# Fitting a nanobody to an SseB N-terminal domain protein

The target is an SseB protein N-terminal domain-containing protein from Streptomyces, possibly just one domain of it. The site spans helices, strands and loops, mixing hydrophobic side chains with charged ones.

Target sequence: MTAEAAPAENGWATARAARTKPGAAAPNTTTAAAPSRTGDPAEPLAHARPTESPEVGERRREFARLLGEFRRTPVLLPLGEQDAPLAGDIEGIRWIFAFSHEDTLARFAIARGEGSREWSYRRVLGARVLDVGVPAVGVPCGVMLDAGSEDGMLFPPMAGIVPDSAAVDLP

The binder is a 117-residue nanobody that meets this site with its three variable loops (CDR1, CDR2 and CDR3) and part of its framework.

Starting sequence: QWQLVESGGGLVQAGGSLRLSCTASGFILSRHFGGWYRQTAGNEREWVAFITQYDLTAYADSVKGRFTISRDNAKNTVYLQMNSLKPEDTAVYYCAAFDYAAFSFSWGQGTPVTVSS

Folding the sequences together gives this model.
Amino acid sequence: MTAEAAPAENGWATARAARTKPGAAAPNTTTAAAPSRTGDPAEPLAHARPTESPEVGERRREFARLLGEFRRTPVLLPLGEQDAPLAGDIEGIRWIFAFSHEDTLARFAIARGEGSREWSYRRVLGARVLDVGVPAVGVPCGVMLDAGSEDGMLFPPMAGIVPDSAAVDLP
Amino acid sequence: QWQLVESGGGLVQAGGSLRLSCTASGFILSRHFGGWYRQTAGNEREWVAFITQYDLTAYADSVKGRFTISRDNAKNTVYLQMNSLKPEDTAVYYCAAFDYAAFSFSWGQGTPVTVSS
């Protein structure tokens, strides 16, 4: 099974509970050895190490802000077979598809040649997708927001993004 | 239209280092998920490392602590710094970027790395 072939084009609801090949997780080489007890209230991710470049630190803080926004935002969660969230397998990681608007879902469907198809979806908070949806999959799983749009975004299955039990970069 | 070109592979002694480069054309690499994969003859490609558009990085267990992925946005290039190389790291290394609009990876042609003992 190859991730790039199967899930997106094939009525994805059949994107199987298939196999799991956690592409072995790795902690970031810059992970803080001892997380601060005073962690920043606005930063849900692990703290940046002091030795990373200022530019890398800024981008990671921007991601933390965007993650917080995502968690507080209702998103559209299209449903596949058996009312499971629509997902695709890409290179050993499963990705739940979420959309910020009906327009972004429609753009995704058009890009896949399914623009005239009727879609079932639920509106759920991004936090619920990350904290409940991802662990329930049972294999390494992330969330792909607005696939098919240039403003799309990945929430990979890493510490600080998904619950620790679902993170691939923890022991 | 998307093109990825790897370079920097070659023959190196065990314990040595190599730096692979992947330069993109036809798109802005820093706006996409990128990564490195490797493949030995007769086997499926295996994931090595990825970097998100926000510089979050992750590595396969077999390379943790030895390999570092990074990028240079001005050069539209992603790097894989490979240190403490082992014969088991011998493979063809591929750069990949995820095209959100096409919902697929674009791949380079690969750069061979051979680590001799």

Every structure and outcome here comes from computer prediction, and none has been confirmed by experiment. Numbering is sequential along each chain and follows no antibody scheme. Each trial makes one or more replacements in the reference, the best binder up to that point.

## CDR3 and the helix-facing side of CDR2

Problem 1. What does F105->S in CDR3 do to the starting design?

Solution. Predicted binding is far stronger, and this becomes the reference. The phenylalanine lies against target I90 and E91, whereas serine has no steady contact here. The pose shifts, and binder F103 reaches target R112. Removing a bulky ring beside a charged residue may let the binder settle better.

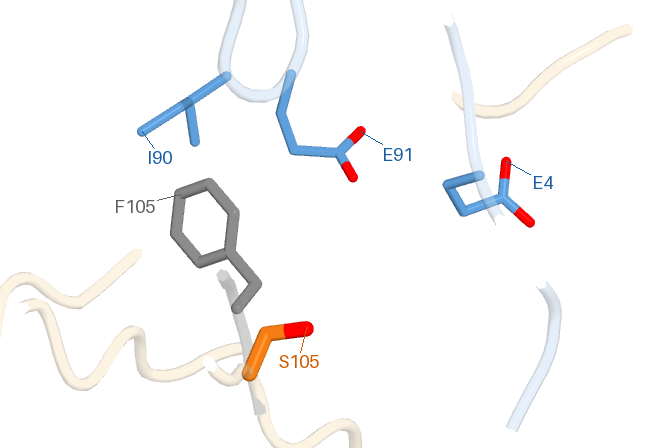
F105->S near target I90 and E91, with the old side chain gray, the new one orange and target residues blue. The close-ups each come from a single predicted structure, whose polar contacts are dashed; some don't hold up in repeat predictions, and the text doesn't count them.

Problem 2. How does Y54->F in CDR2 fare together with Y100->V in CDR3?

Solution. The pair strengthens predicted binding and is carried forward. Without its hydroxyl, binder residue 54 keeps target F63 and L66 and trades E62 for M153. Valine retains the tyrosine's contacts with target M144 and L154 and its backbone hydrogen bond to G148, and adds G152. As the pose adjusts, binder F103 also meets target M144. This trial alone cannot divide the credit.

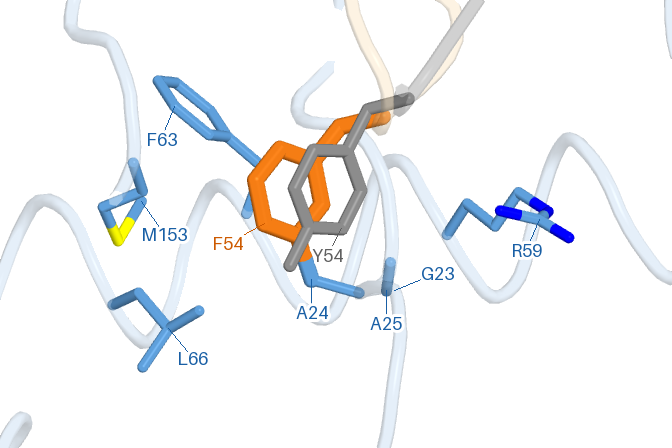
Y54->F beside target R59, F63, L66 and M153.

Problem 3. What if the same positions take F54->Q and V100->M?

Solution. Predicted binding is far weaker, so the reference stands. Glutamine keeps target F63 but loses L66 and M153. Methionine exchanges target L154 for M153, and in the shifted pose binder F50 leaves target M158. A polar amide is probably a poor substitute for a ring on this hydrophobic patch, though the longer side chain at 100 may also cost something.

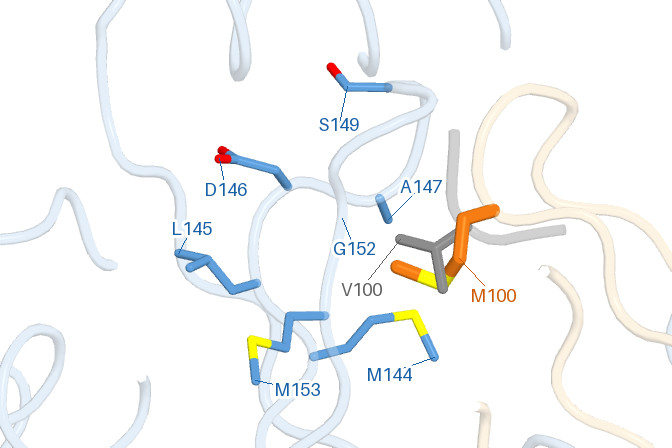
V100->M near target M144, G152 and M153, with the old binder laid onto the new pose.

Problem 4. What does F54->Y do on its own?

Solution. Predicted binding is essentially unchanged, and the reference keeps F54. The pose moves, but tyrosine still covers target F63, L66 and M153, adding R59 and E62. Either ring serves, which suggests that Y100->V supplies most of the gain in trial 2.

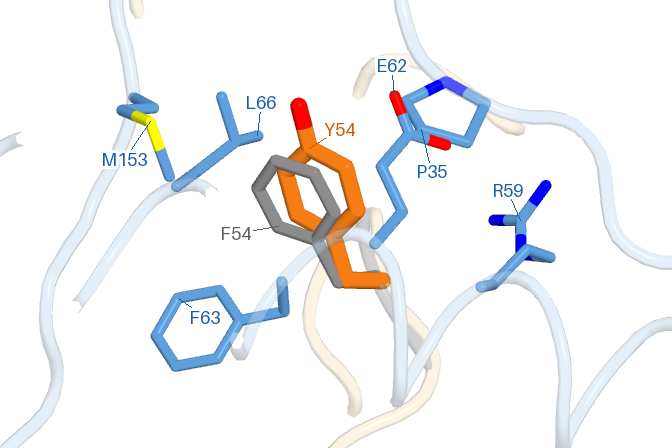
F54->Y among target R59, E62, F63, L66 and M153, with the old binder overlaid on the new pose.

## CDR1, CDR2 and their neighbors

Problem 5. What follows from F33->V in CDR1 with A101->R in CDR3?

Solution. Predicted binding weakens, and neither is kept. Binder F33 spans target W95 and L154, while the smaller valine reaches only L154. Alanine 101 touches target E150; arginine makes a salt bridge to it and also meets S149. The pose shifts, and binder K64 gains a hydrogen bond to the backbone of target D169. Lost aromatic packing may outweigh these polar gains, but the replacements are not tested separately.

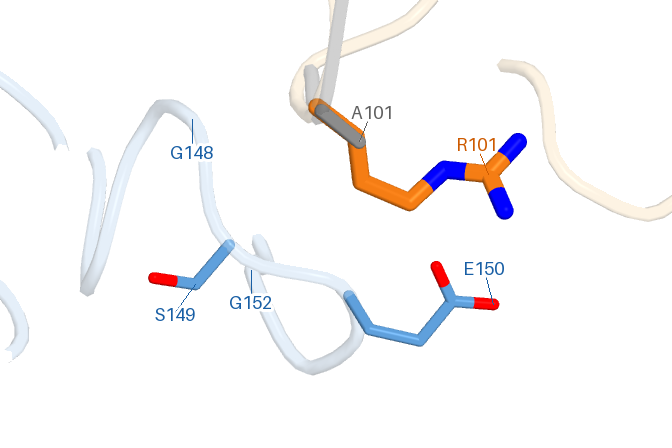
A101->R near target S149 and E150, with the old binder superimposed on the new pose.

Problem 6. How does the design respond to G34->T in CDR1 and T57->I in CDR2?

Solution. Predicted binding is stronger, and both enter the reference. Residue 34 has no steady target contact in either form. Residue 57 only grazes the target, at T31 and M158 before and R60 and M158 after. These contacts do not explain the gain. It may come through the altered pose, in which binder W47 meets target V168 and binder F98 gains a backbone hydrogen bond with target E91.

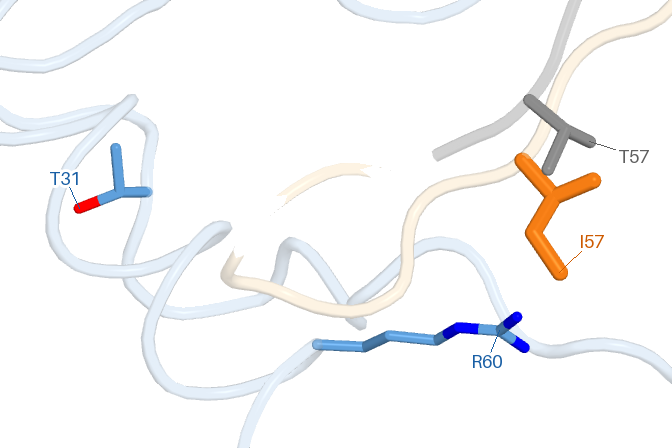
T57->I with target T31 and R60.

Problem 7. What happens with F50->L and Y59->N, both in CDR2?

Solution. The result is weaker predicted binding, and the reference holds. Binder F50 rests on target I93, P156 and M158, whereas leucine merely brushes I93 and M158. Binder L56 also loses target P156. Residue 59 has only a glancing contact with target V168 either way, so losing the broad ring at 50 is the likelier cause.

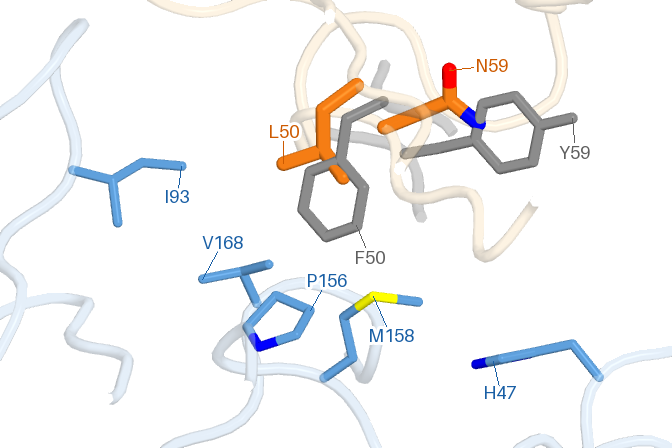
F50->L and Y59->N with target I93, P156, M158 and V168.

## The base and tip of CDR3

Problem 8. Where do F54->N in CDR2 and A96->E in CDR3 lead?

Solution. They weaken predicted binding and are dropped. Asparagine holds only target F63, giving up the ring's contacts with R59, L66 and M153. Where alanine scarcely reaches target E91, glutamate presses a like charge against it. The pose shifts, binder F98 and S105 lose the hydrogen bonds to target E91 that both make in the current reference, and binder F103 leaves target I90. Lost packing and charge repulsion could both contribute.

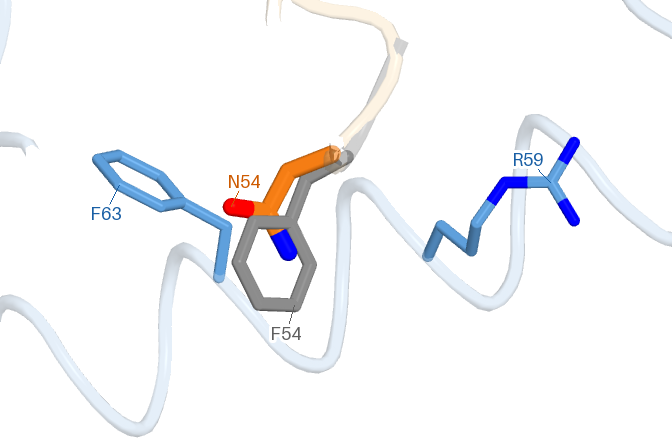
F54->N near target R59 and F63, with the old binder laid onto the new pose.

Problem 9. What is the effect of A101->S alone in CDR3?

Solution. Predicted binding stays about level, so A101 remains. Alanine lightly touches target G148, S149 and E150, while serine sits more firmly against E150. This spot appears to accept a small side chain with or without a hydroxyl.

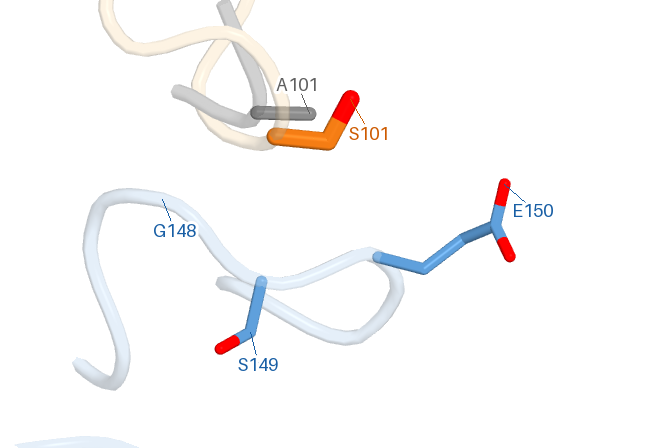
A101->S beside target G148, S149 and E150.

Problem 10. And what of A96->S, at the base of that loop?

Solution. There is no clear change in predicted binding, and the reference keeps A96. Serine turns a marginal contact with target E91 into a hydrogen bond, but the pose moves and binder F98 loses its backbone bond to the same residue. One bond may simply offset the other.

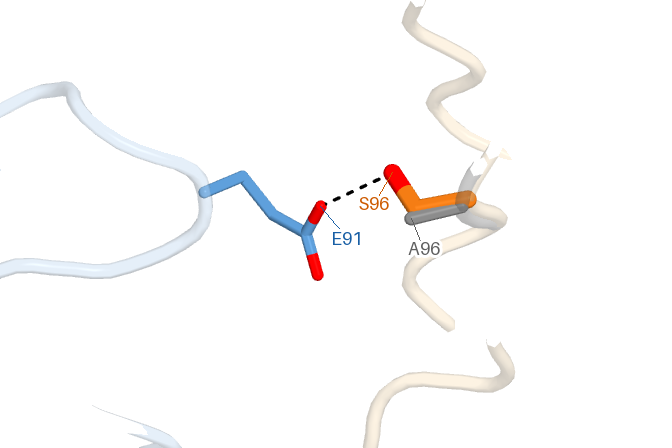
A96->S beside target E91, with the old binder overlaid on the new pose.

Problem 11. How does CDR3 take V100->N with S105->Y?

Solution. Predicted binding becomes much weaker, and the pair is set aside. Asparagine keeps the backbone bond to target G148 and bonds to the backbone of G152, but loses valine's hydrophobic contacts with M144 and L154. Tyrosine lies against target I90 and E91 without serine's hydrogen bond. In the shifted pose, binder Y37 loses both its hydrogen bonds to target E91, and binder L56 leaves target P156. A penalty for a ring at 105 would agree with trial 1, though asparagine may share the blame.

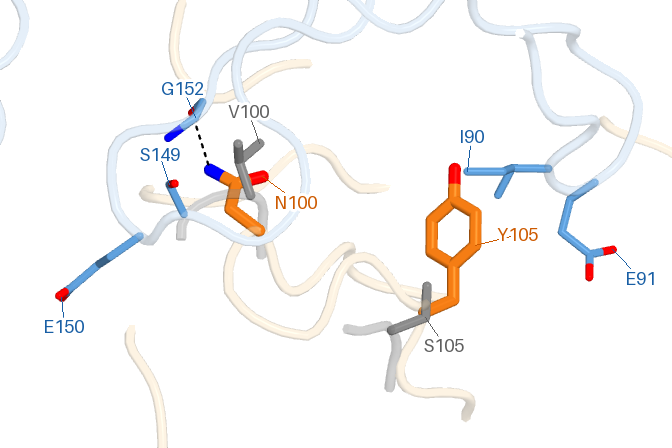
V100->N and S105->Y near target I90, E91 and G152, with the old binder superimposed on the new pose.

## The hydrophobic surface and its charged rim

Problem 12. What comes of F50->K and I57->Q in CDR2?

Solution. Binding is predicted to be weaker, leaving the reference in place. Lysine keeps target I93 and hydrogen-bonds to the backbone of E91, but gives up P156 and M158. Glutamine, like isoleucine, only skims target R60 and M158. As the pose shifts, binder D55 packs against target R59, while binder W47, L56 and F98 lose their respective links to target V168, P156 and E91. A flexible, charged chain probably covers the nonpolar surface less well than a ring.

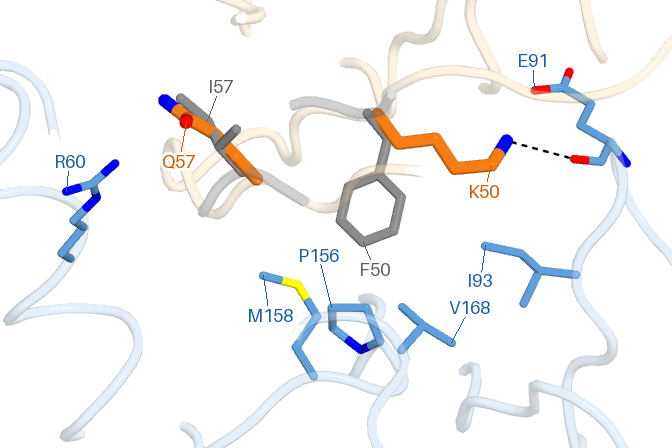
F50->K and I57->Q with target R60, E91, I93, P156 and M158.

Problem 13. What do F33->Y in CDR1 and L56->I in CDR2 do together?

Solution. They give weaker predicted binding and are not retained. Tyrosine preserves the ring contacts with target W95 and L154. Isoleucine keeps target F63 and M158 but swaps P156 for R60. The pose changes: binder D55 and F103 gain packing with target R59 and W12 respectively, while binder Y37 and F98 each lose a hydrogen bond to target E91. Either the different branching or the added hydroxyl could be disturbing the fit.

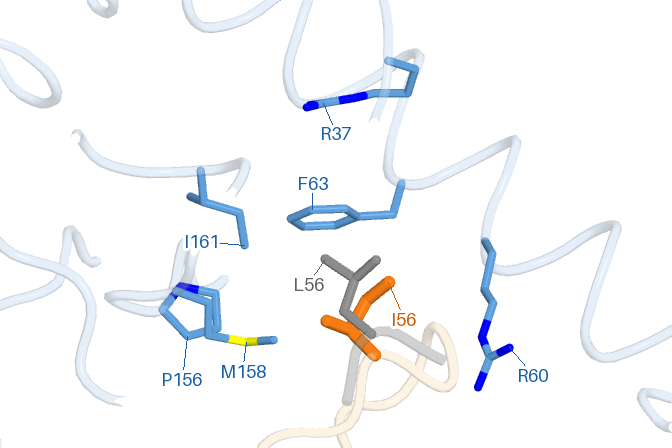
L56->I among target R60, F63, P156 and M158.

Problem 14. What if F50->L is paired with F103->H in CDR3?

Solution. Predicted binding is weaker, and the reference is unchanged. Leucine again makes only faint contact with target I93 and M158. Binder F103 nestles among target I90, F97, F108, R112, M144 and A147, of which the smaller, more polar histidine retains F97 and F108. The shifted pose also parts binder L56 from target P156 and breaks the bond from binder F98 to target E91. Since trial 7 also contains F50->L and also loses ground, histidine's own cost is uncertain.

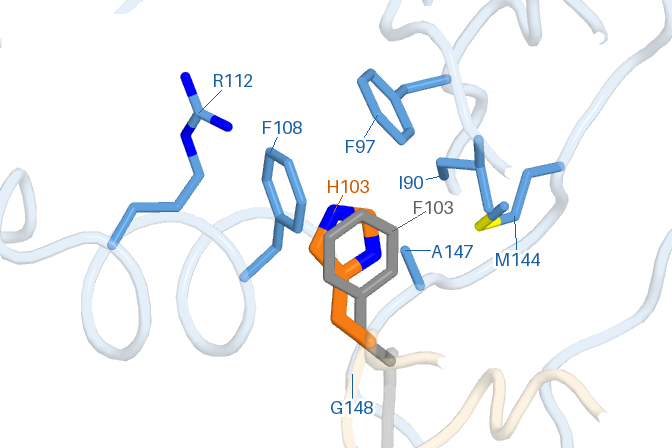
F103->H among target I90, F97, F108, R112, M144 and A147.

Problem 15. How do D55->Y in CDR2 and A101->Q in CDR3 compare with the reference?

Solution. Predicted binding is about the same, so neither is adopted. Tyrosine gives up aspartate's salt bridge to target R59, but keeps the V56 contact and the backbone bond with R60, lies along E55, R59 and R60, and hydrogen-bonds to E55. Glutamine meets target S149 and E150 more fully than alanine does, and in the new pose binder N73 bonds to target E55. The added contacts may balance the lost charge pair.

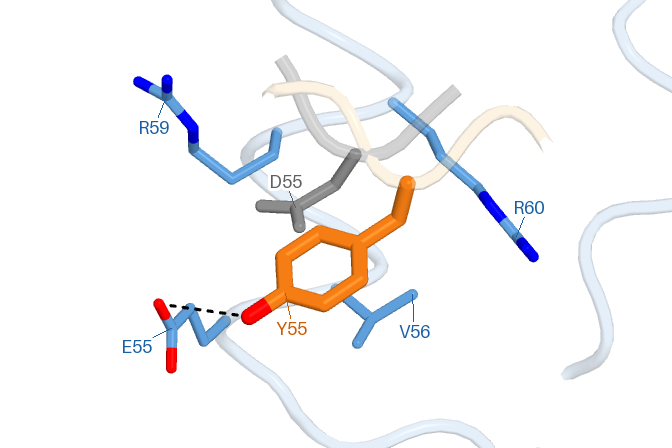
D55->Y beside target E55, V56, R59 and R60.

## The whole interface

The best design is that of trial 6, carrying G34->T, Y54->F, T57->I, Y100->V and F105->S. Its predicted binding is far stronger than the starting design's, and its interface is modelled with confidence.

Final sequence: QWQLVESGGGLVQAGGSLRLSCTASGFILSRHFTGWYRQTAGNEREWVAFITQFDLIAYADSVKGRFTISRDNAKNTVYLQMNSLKPEDTAVYYCAAFDVAAFSSSWGQGTPVTVSS

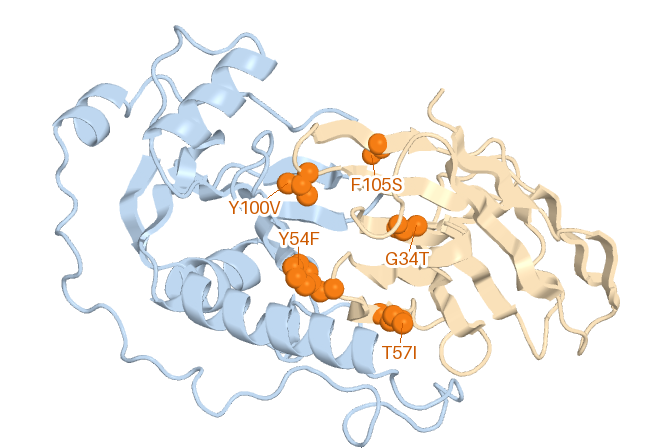
The final complex, with the target pale blue, the binder pale orange and side chains that differ from the start as orange spheres.

What does this target want from a binder? In CDR2, the predictions favor phenylalanine at 50 over target I93, P156 and M158, and phenylalanine or tyrosine at 54 against target F63, L66 and M153. In CDR3, they favor a compact hydrophobic valine at 100 beside target M144 and L154, and a small serine at 105. Binder F33, L56 and F103 extend the hydrophobic contact, and T34 and I57 help as a pair, although most of these preferences rest on paired replacements. Binder positions 55 and 101 appear to allow some variety.

The predictions also favor keeping the hydrogen bonds from binder Y37, F98 and S105 to target E91. They argue against a bulky ring at 105, a negative charge at 96, and trading hydrophobic packing at 50, 54 or 100 for a polar side chain, even one that brings a new hydrogen bond.